Recognition of an archaeal TATA-box-binding protein by a helical minibinder

The target is the TATA-box-binding protein of Candidatus Bathyarchaeota archaeon, a transcription factor that recognizes promoter DNA. The site is a largely hydrophobic face of its β-strands, together with neighboring loops.

Target sequence: MKLLREEGFIIKNLPDIIVQNMVSSADIGGKVDLEAGFDVLDNVMYEPGQFPGLIYRMAEPKVVMLLFASGKFVITGAKNEEQIYEAVEKINEILWEHDLIY

Starting binder, 90 residues: PPSPEEVKEEAKELLKKLRELLKRIREKGSLSKEDLKEILEVWERVNSIINYMEPEMRSKVRAALRKIKDFMAEREDEVVEGLVEIFREQ

Folding the sequences together gives this model.
């Protein structure tokens, strides 16, 4: 309930509120080979003639990530801040494991 | 699947929108959140019918999309910032 109260709303006895969409951005700190990523990663969409980012659908935590060649990315669909940090750590590990950061 | 006439008319409208958008962002030298919203909307509409377009029209639409993509790629900070704002509104 913290987000609703910080915006000046007080809600009591709320049976069904689900916080489902937190959005953040981050920077890996290195450039990413998006074309190689499209070739080796699962659950990706990459249309470089139309959009400069690679879209990665992470299953756990369940988030969508838009990853750019500069190493910047956007995370959407997180339920809380913990999921954001988990997703950032996990994508970093995936990218290093596949030698996609340079 | 949409009719050939529907595809033809929608593709012409989308190409016009892409060209107007490209002209506008080039003249400004920047990308606003509103520009990004329009790009995303047009991109989704294009993807829904691009496989039904006649080859010449598809080539023109793809060329316009690539020019917009190149503009966005030069301004990743503006793209990232705008996308965060757009997604937070949803």
């Amino acid at each position: 309930m913290k987000l609703l109260r910080e915006e000046g709303f007080i809600i009591k006895n709320l049976p069904d509120i689900i916080v489902q969409n937190m959005v953040s951005s981050a920077d890996i700190g290195g450039k990413v080979d998006l074309e190689a990523g499209f070739d080796v990663l699962d659950n990706v969409m990459y249309e470089p003639g139309q959009f400069p980012g690679l879209i990665y659908r992470m299953a756990e935590p369940k988030v969508v990530m838009l990853l750019f060649a500069s190493g910047k990315f956007v995370i959407t669909g997180a339920k809380n801040e913990e999921q954001i940090y988990e997703a950032v750590e996990k994508i970093n590990e995936i990218l290093w494991e596949h030698d996609l950061i340079y | 699947p949409p009719s050939p006439e529907e595809v033809k008319e929608e593709a012409k409208e989308l190409l016009k929108k892409l060209r107007e958008l490209l002209k506008r962002i080039r003249e400004k030298g920047s990308l606003s959140k509103e520009d990004l919203k329009e790009i995303l909307e047009v991109w989704e509409r294009v993807n829904s019918i691009i496989n039904y377009m006649e080859p010449e029209m598809r080539s023109k639409v793809r060329a316009a999309l690539r020019k917009i993509k190149d503009f966005m790629a030069e301004r990743e900070d503006e793209v990232v910032e705008g996308l965060v704002e757009i997604f937070r509104e949803q």

At the outset, binder helix 4 lies across target strand residues V23, L66, F68, V74 and T76, while helices 2 and 3 meet the target loop from P48 to P52. All structures and binding changes here come from computational prediction, with no laboratory measurement. Each candidate is made from, and compared with, the parent sequence, meaning the best design so far. Mutations always refer to the binder.

Candidate 1. N47K/E76H changes a helix 2 asparagine that grazes target Q50, and a helix 4 glutamate that rests on target F68 and hydrogen-bonds to target S70. The predicted effect on binding is strongly unfavorable. No reliable bound arrangement emerges. Loss of the glutamate's hydrogen bond may contribute, but this pair cannot apportion the blame.

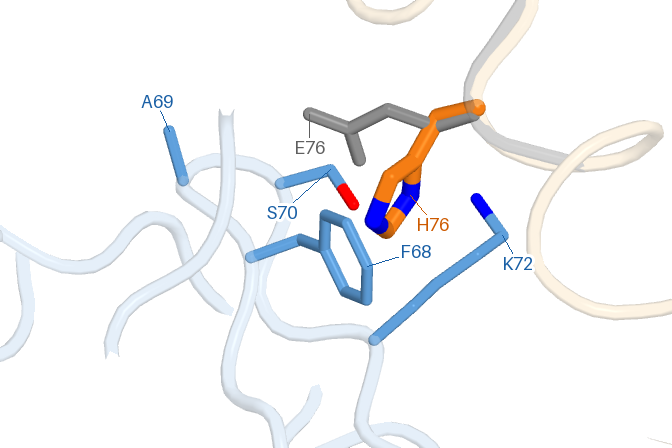
E76H overlaid on the parent's pose near target F68, A69, S70 and K72, with the old side chain gray, the new one orange and target residues blue. These views use one predicted model apiece and draw its polar contacts as dashes; only those that persist from model to model count as bonds in the text.

Candidate 2. E76I alone replaces the same glutamate beside target F68 and S70. The computed verdict is highly detrimental, and the binder cannot be placed with confidence. Isoleucine offers hydrophobic surface but no side-chain hydrogen bond, which suggests that the polar link to target S70 matters.

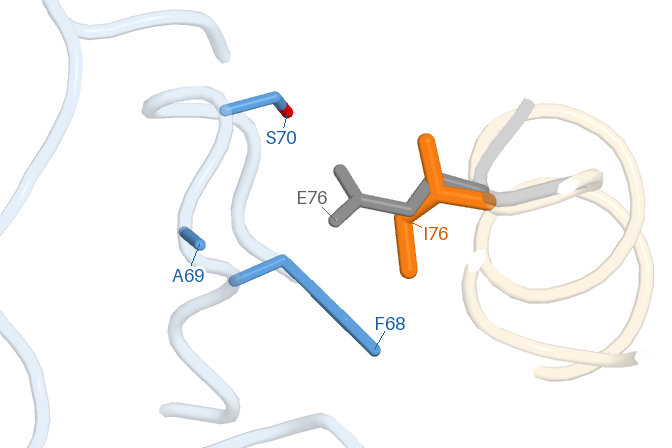
E76I overlaid on the parent's pose near target F68, A69 and S70.

Candidate 3. R62L/A73E alters helix 3, where the arginine has no steady target contact and the alanine only brushes target P52. Versus the parent sequence, this variant is predicted to be the stronger binder. L62 now meets target Q50, E73 lies against target P52, and binder W43 reaches target I55, although some packing on target P48 and K72 is lost. A better fit around the loop may explain the gain, which neither mutation can claim alone. Both are carried forward.

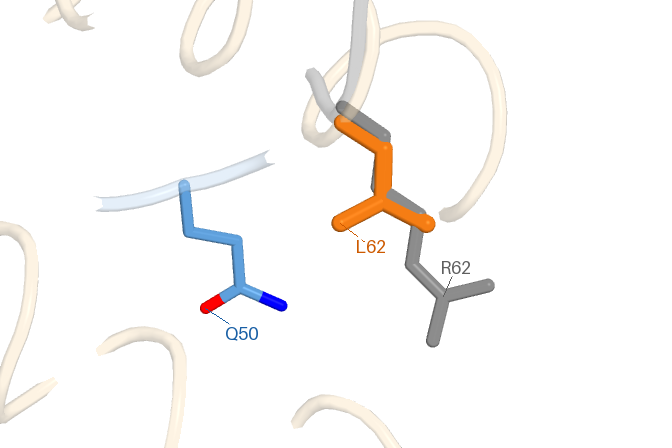
R62L beside target Q50.

Candidate 4. V84I enlarges a helix 4 valine seated on target V23 and V74. The expected effect on binding is strongly unfavorable. Isoleucine keeps both partners and adds target S25, so the contacts do not explain the loss. The extra carbon may disturb a close fit.

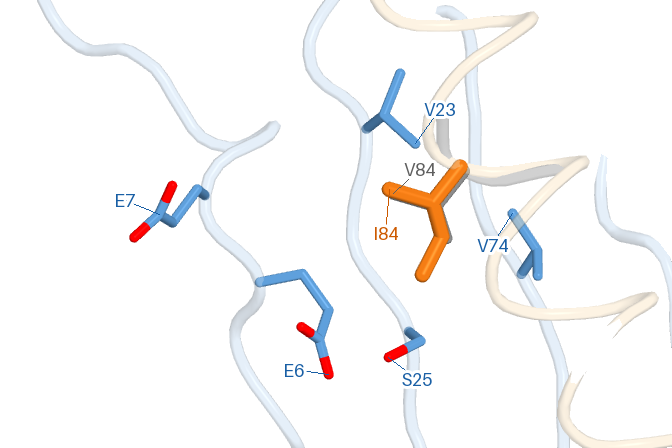
V84I among target E6, E7, V23, S25 and V74.

Candidate 5. F87M replaces the helix 4 ring that covers target V23, L66, V74 and T76. In the prediction, the variant proves highly detrimental, and no dependable complex is found. A flexible methionine seems a poor substitute for a broad, rigid ring on these strands.

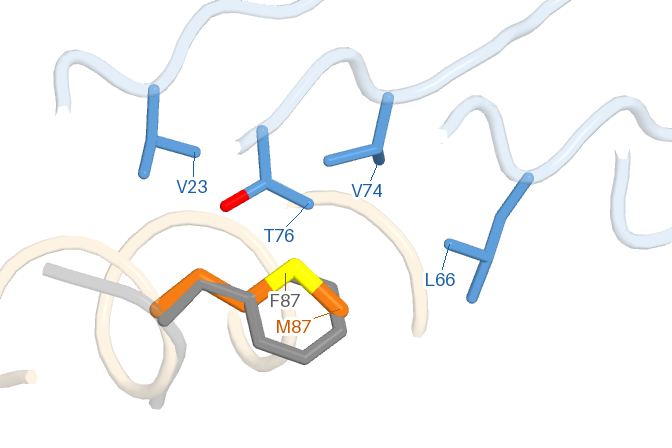
F87M with target V23, L66, V74 and T76.

Candidate 6. N47F/K69R changes the asparagine skimming target M45 and Q50, and a helix 3 lysine that lies along target G49 to P52 and hydrogen-bonds to the backbone of target P48. Against the parent sequence, this is expected to be much the weaker binder. Its placement is uncertain. Arginine's wider head may fit the loop poorly, though the phenylalanine could equally be responsible.

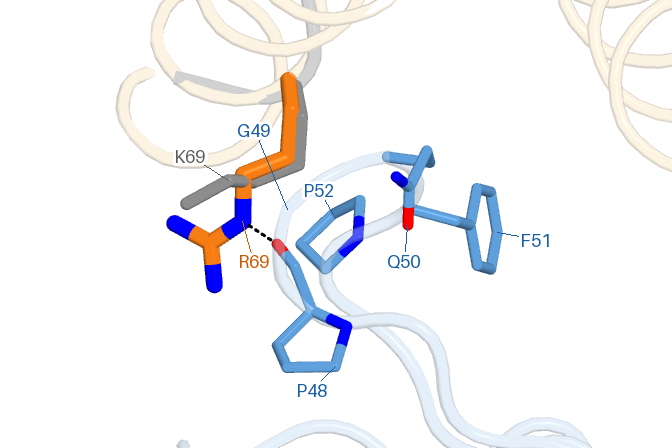
K69R with target P48, G49, Q50, F51 and P52.

Candidate 7. I39Y replaces a helix 2 isoleucine that has no lasting contact with the target. The modelled effect is favorable for binding. Tyrosine hydrogen-bonds to the backbone of target Q50, while binder K69 regains its packing on target P48 and binder L62 leaves target Q50. The longer, hydroxyl-tipped side chain probably bridges a gap that isoleucine cannot. I39Y joins the parent sequence.

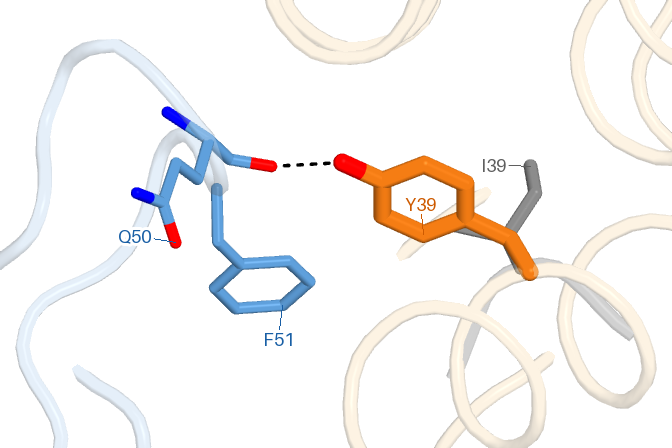
I39Y beside target Q50 and F51.

Candidate 8. E44A trims a helix 2 glutamate that has no steady partner on the target. The computed verdict is inconsequential, and the parent sequence stands. Alanine finds no partner either, so the position appears to lie outside the interface.

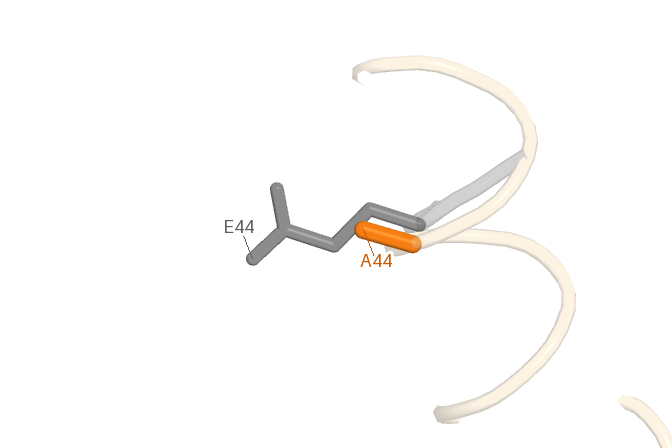
E44A, with no target residue near enough to draw.

Candidate 9. Q90E puts a charge on the binder's terminal side chain, which lightly touches target N21. Relative to the parent sequence, the variant is predicted to bind about equally well, and it is not kept. The faint contact disappears, suggesting that it contributes little.

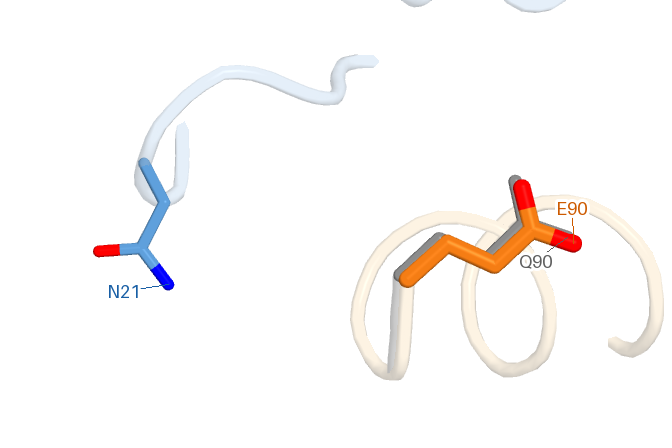
Q90E near target N21.

Candidate 10. V79F introduces a ring in helix 4 where valine leans on target F68. The predicted effect is unfavorable for binding. Phenylalanine reaches target F51 and P52 as well as F68, and binder L62 returns to target Q50. However, binder K69, M72 and E76 lose their packing against target P48, F51 and F68, respectively. The ring apparently makes its contacts at its neighbors' expense.

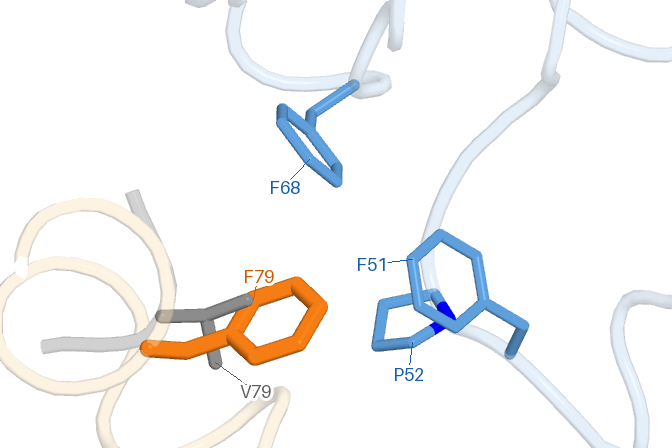
V79F with target F51, P52 and F68.

Candidate 11. D77E lengthens the helix 4 aspartate that forms a salt bridge with target K72. The calculation finds the change inconsequential, so aspartate stays. Glutamate makes only glancing contact with that lysine, implying that the bridge is a minor contributor, as surface ion pairs often are.

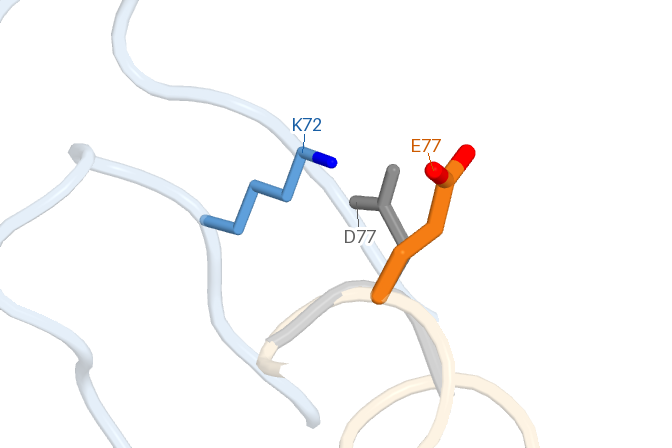
D77E beside target K72.

Candidate 12. F87S removes the ring lying over target V23, L66, V74 and T76. Versus the parent sequence, this is modelled as the weaker binder. Serine keeps the backbone hydrogen bond to target N21 but packs only against target V23, and binder R88 loses its hydrogen bond to that valine's backbone. Lost hydrophobic coverage is the likely cause, though the contacts do not explain why serine costs less than methionine.

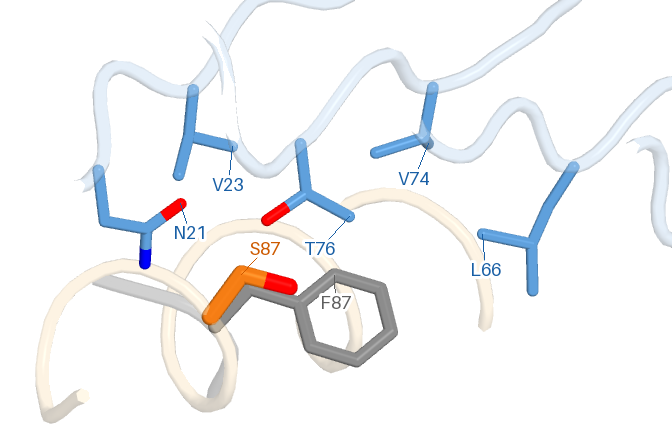
F87S with target N21, V23, L66, V74 and T76.

Candidate 13. V79W/R88W replaces the valine on target F68 and a helix 4 arginine that both packs against target V23 and hydrogen-bonds to its backbone. The computed effect on binding is strongly unfavorable. W79 touches target P52 and F68, whereas W88 merely skims target N21 and V23. Binder L83 and V84 lose target L66 and V74, respectively. Added bulk may unseat helix 4, in keeping with V79F, but the loss of arginine may also count.

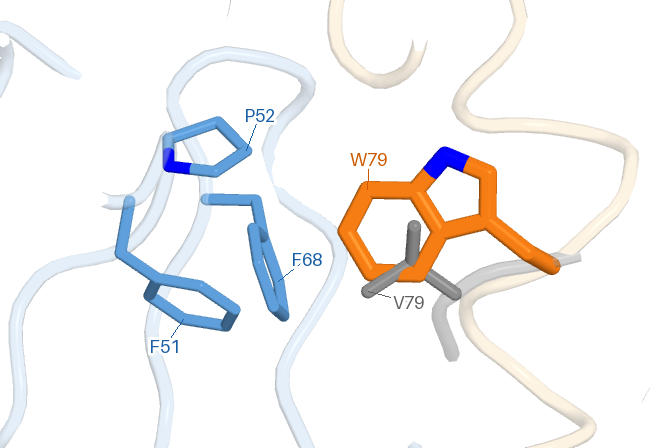
V79W with target F51, P52 and F68.

Candidate 14. K69M removes the charge from the lysine that runs along target P48 to P52 and hydrogen-bonds to the backbone of target P48. The predicted verdict is detrimental. Methionine preserves the packing along the loop but cannot donate the hydrogen bond, which points to a role for lysine's amino group.

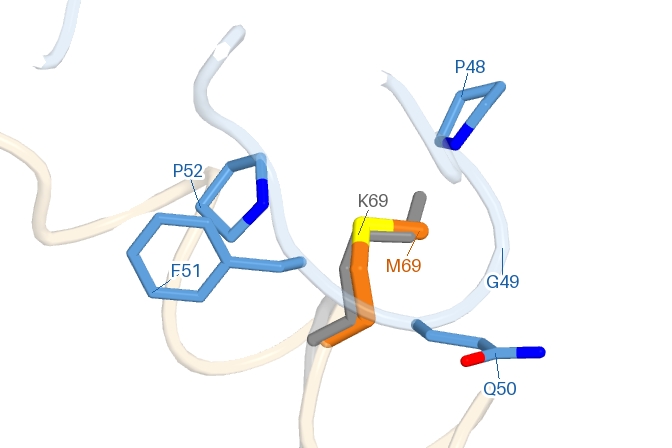
K69M with target P48, G49, Q50, F51 and P52.

Candidate 15. W43Y/V80S changes a helix 2 tryptophan that contacts target M45, Q50, F51 and I55, with a hydrogen bond to Q50, and a helix 4 valine on target F68. Compared with the parent sequence, this is predicted to be a far weaker binder. No trustworthy pose results. Both mutations reduce nonpolar surface, a plausible cause, but their shares are unknown.

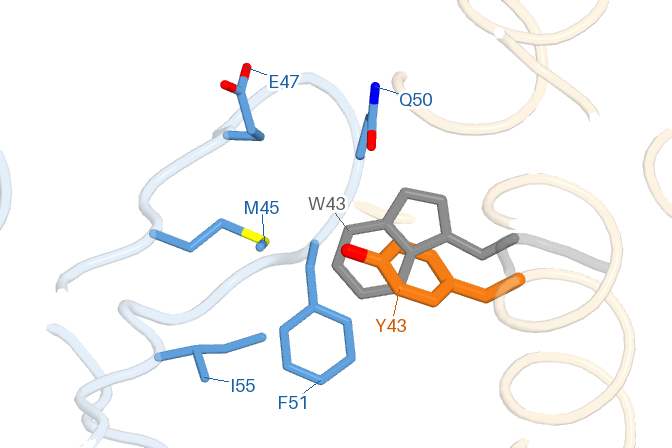
W43Y among target M45, E47, Q50, F51 and I55.

Candidate 16. V80Q/V84Y replaces two valines, the first on target F68 and the second on target V23 and V74. The expected effect is unfavorable for binding. Q80 adds target K72, while Y84 leaves target V74, lies against target R5, V23 and S24, and hydrogen-bonds to target E7. Binder E81 and R88 gain salt bridges to target R5 and E7, respectively, but R88 releases target V23. The new polar contacts seemingly fail to repay the disrupted strand packing.

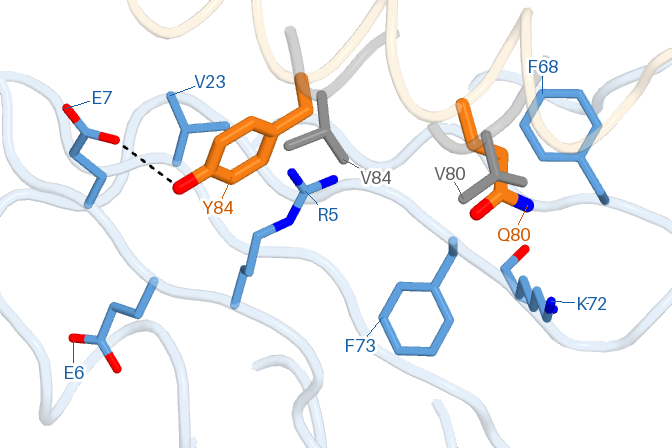
V80Q/V84Y with target R5, E6, E7, V23, F68, K72 and F73.

Candidate 17. F87Y adds a hydroxyl to the ring on target V23, L66, V74 and T76. The modelled verdict is inconsequential, and phenylalanine is retained. Tyrosine keeps these partners except V74, along with the backbone hydrogen bond to target N21. Taken with methionine and serine, this suggests that the aromatic ring is the important feature.

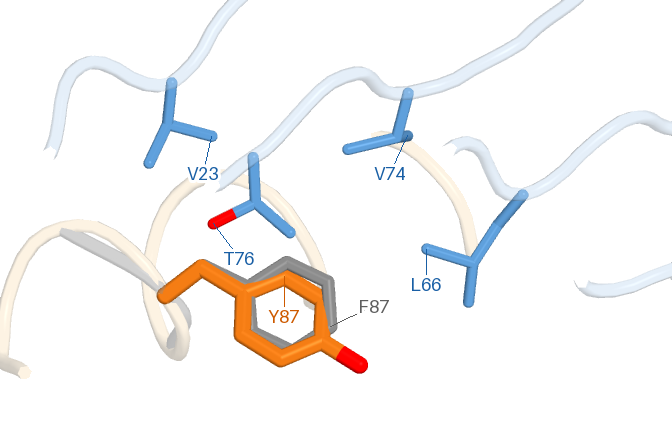
F87Y with target V23, L66, V74 and T76.

Candidate 18. N47R/V80I changes the asparagine in slight contact with target M45 and Q50, and the valine on target F68. Versus the parent sequence, this variant is expected to be the stronger binder. R47 settles against target M45, and I80 spans target F68, K72 and V74. Longer side chains may fill unused space at both positions, although neither is tested alone. Both mutations are kept.

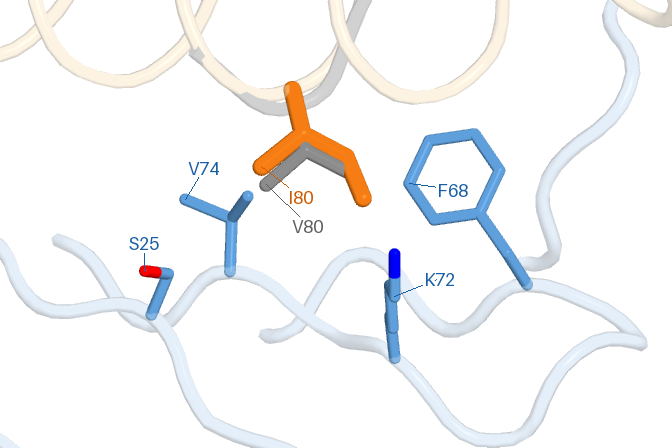
V80I with target S25, F68, K72 and V74.

The best design is candidate 18, which carries I39Y/N47R/R62L/A73E/V80I. It has a confidently modelled interface and is predicted to bind far better than the starting binder.

Final sequence: PPSPEEVKEEAKELLKKLRELLKRIREKGSLSKEDLKEYLEVWERVRSIINYMEPEMRSKVLAALRKIKDFMEEREDEVIEGLVEIFREQ

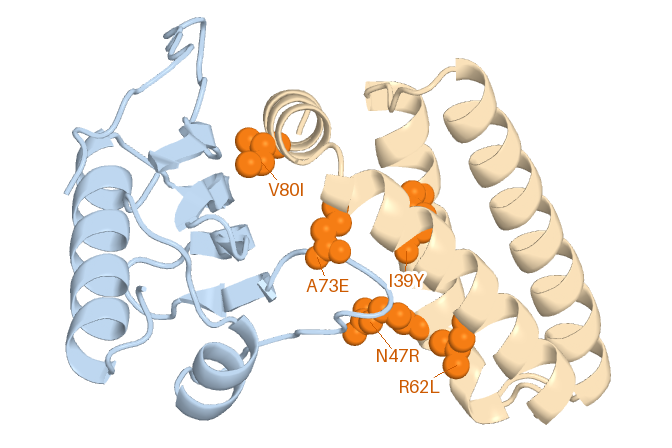
The final complex, with the target pale blue, the binder pale orange and side chains that differ from the start as orange spheres.

On the target's strands, the predictions favor a closely fitted hydrophobic face of binder helix 4: phenylalanine or tyrosine at 87, compact valines at 79 and 84, and isoleucine at 80, adopted together with helix 2 arginine at 47. Binder L83 and R88 complete this face, and glutamate at 76 supplies a hydrogen bond to target S70.

Around the target's P48 to P52 loop, they favor side chains that pack or offer hydrogen bonds, ideally both: lysine at binder position 69, tyrosine at 39 and, on less direct evidence, tryptophan at 43. R62L/A73E helps as a pair, while binder positions 44, 77 and 90 tolerate the mutations tried. The predictions argue against removing the ring at 87, replacing the polar tips at 69 or 76 with nonpolar ones, and adding bulk at 79 or 84, even when the larger side chain touches more of the target.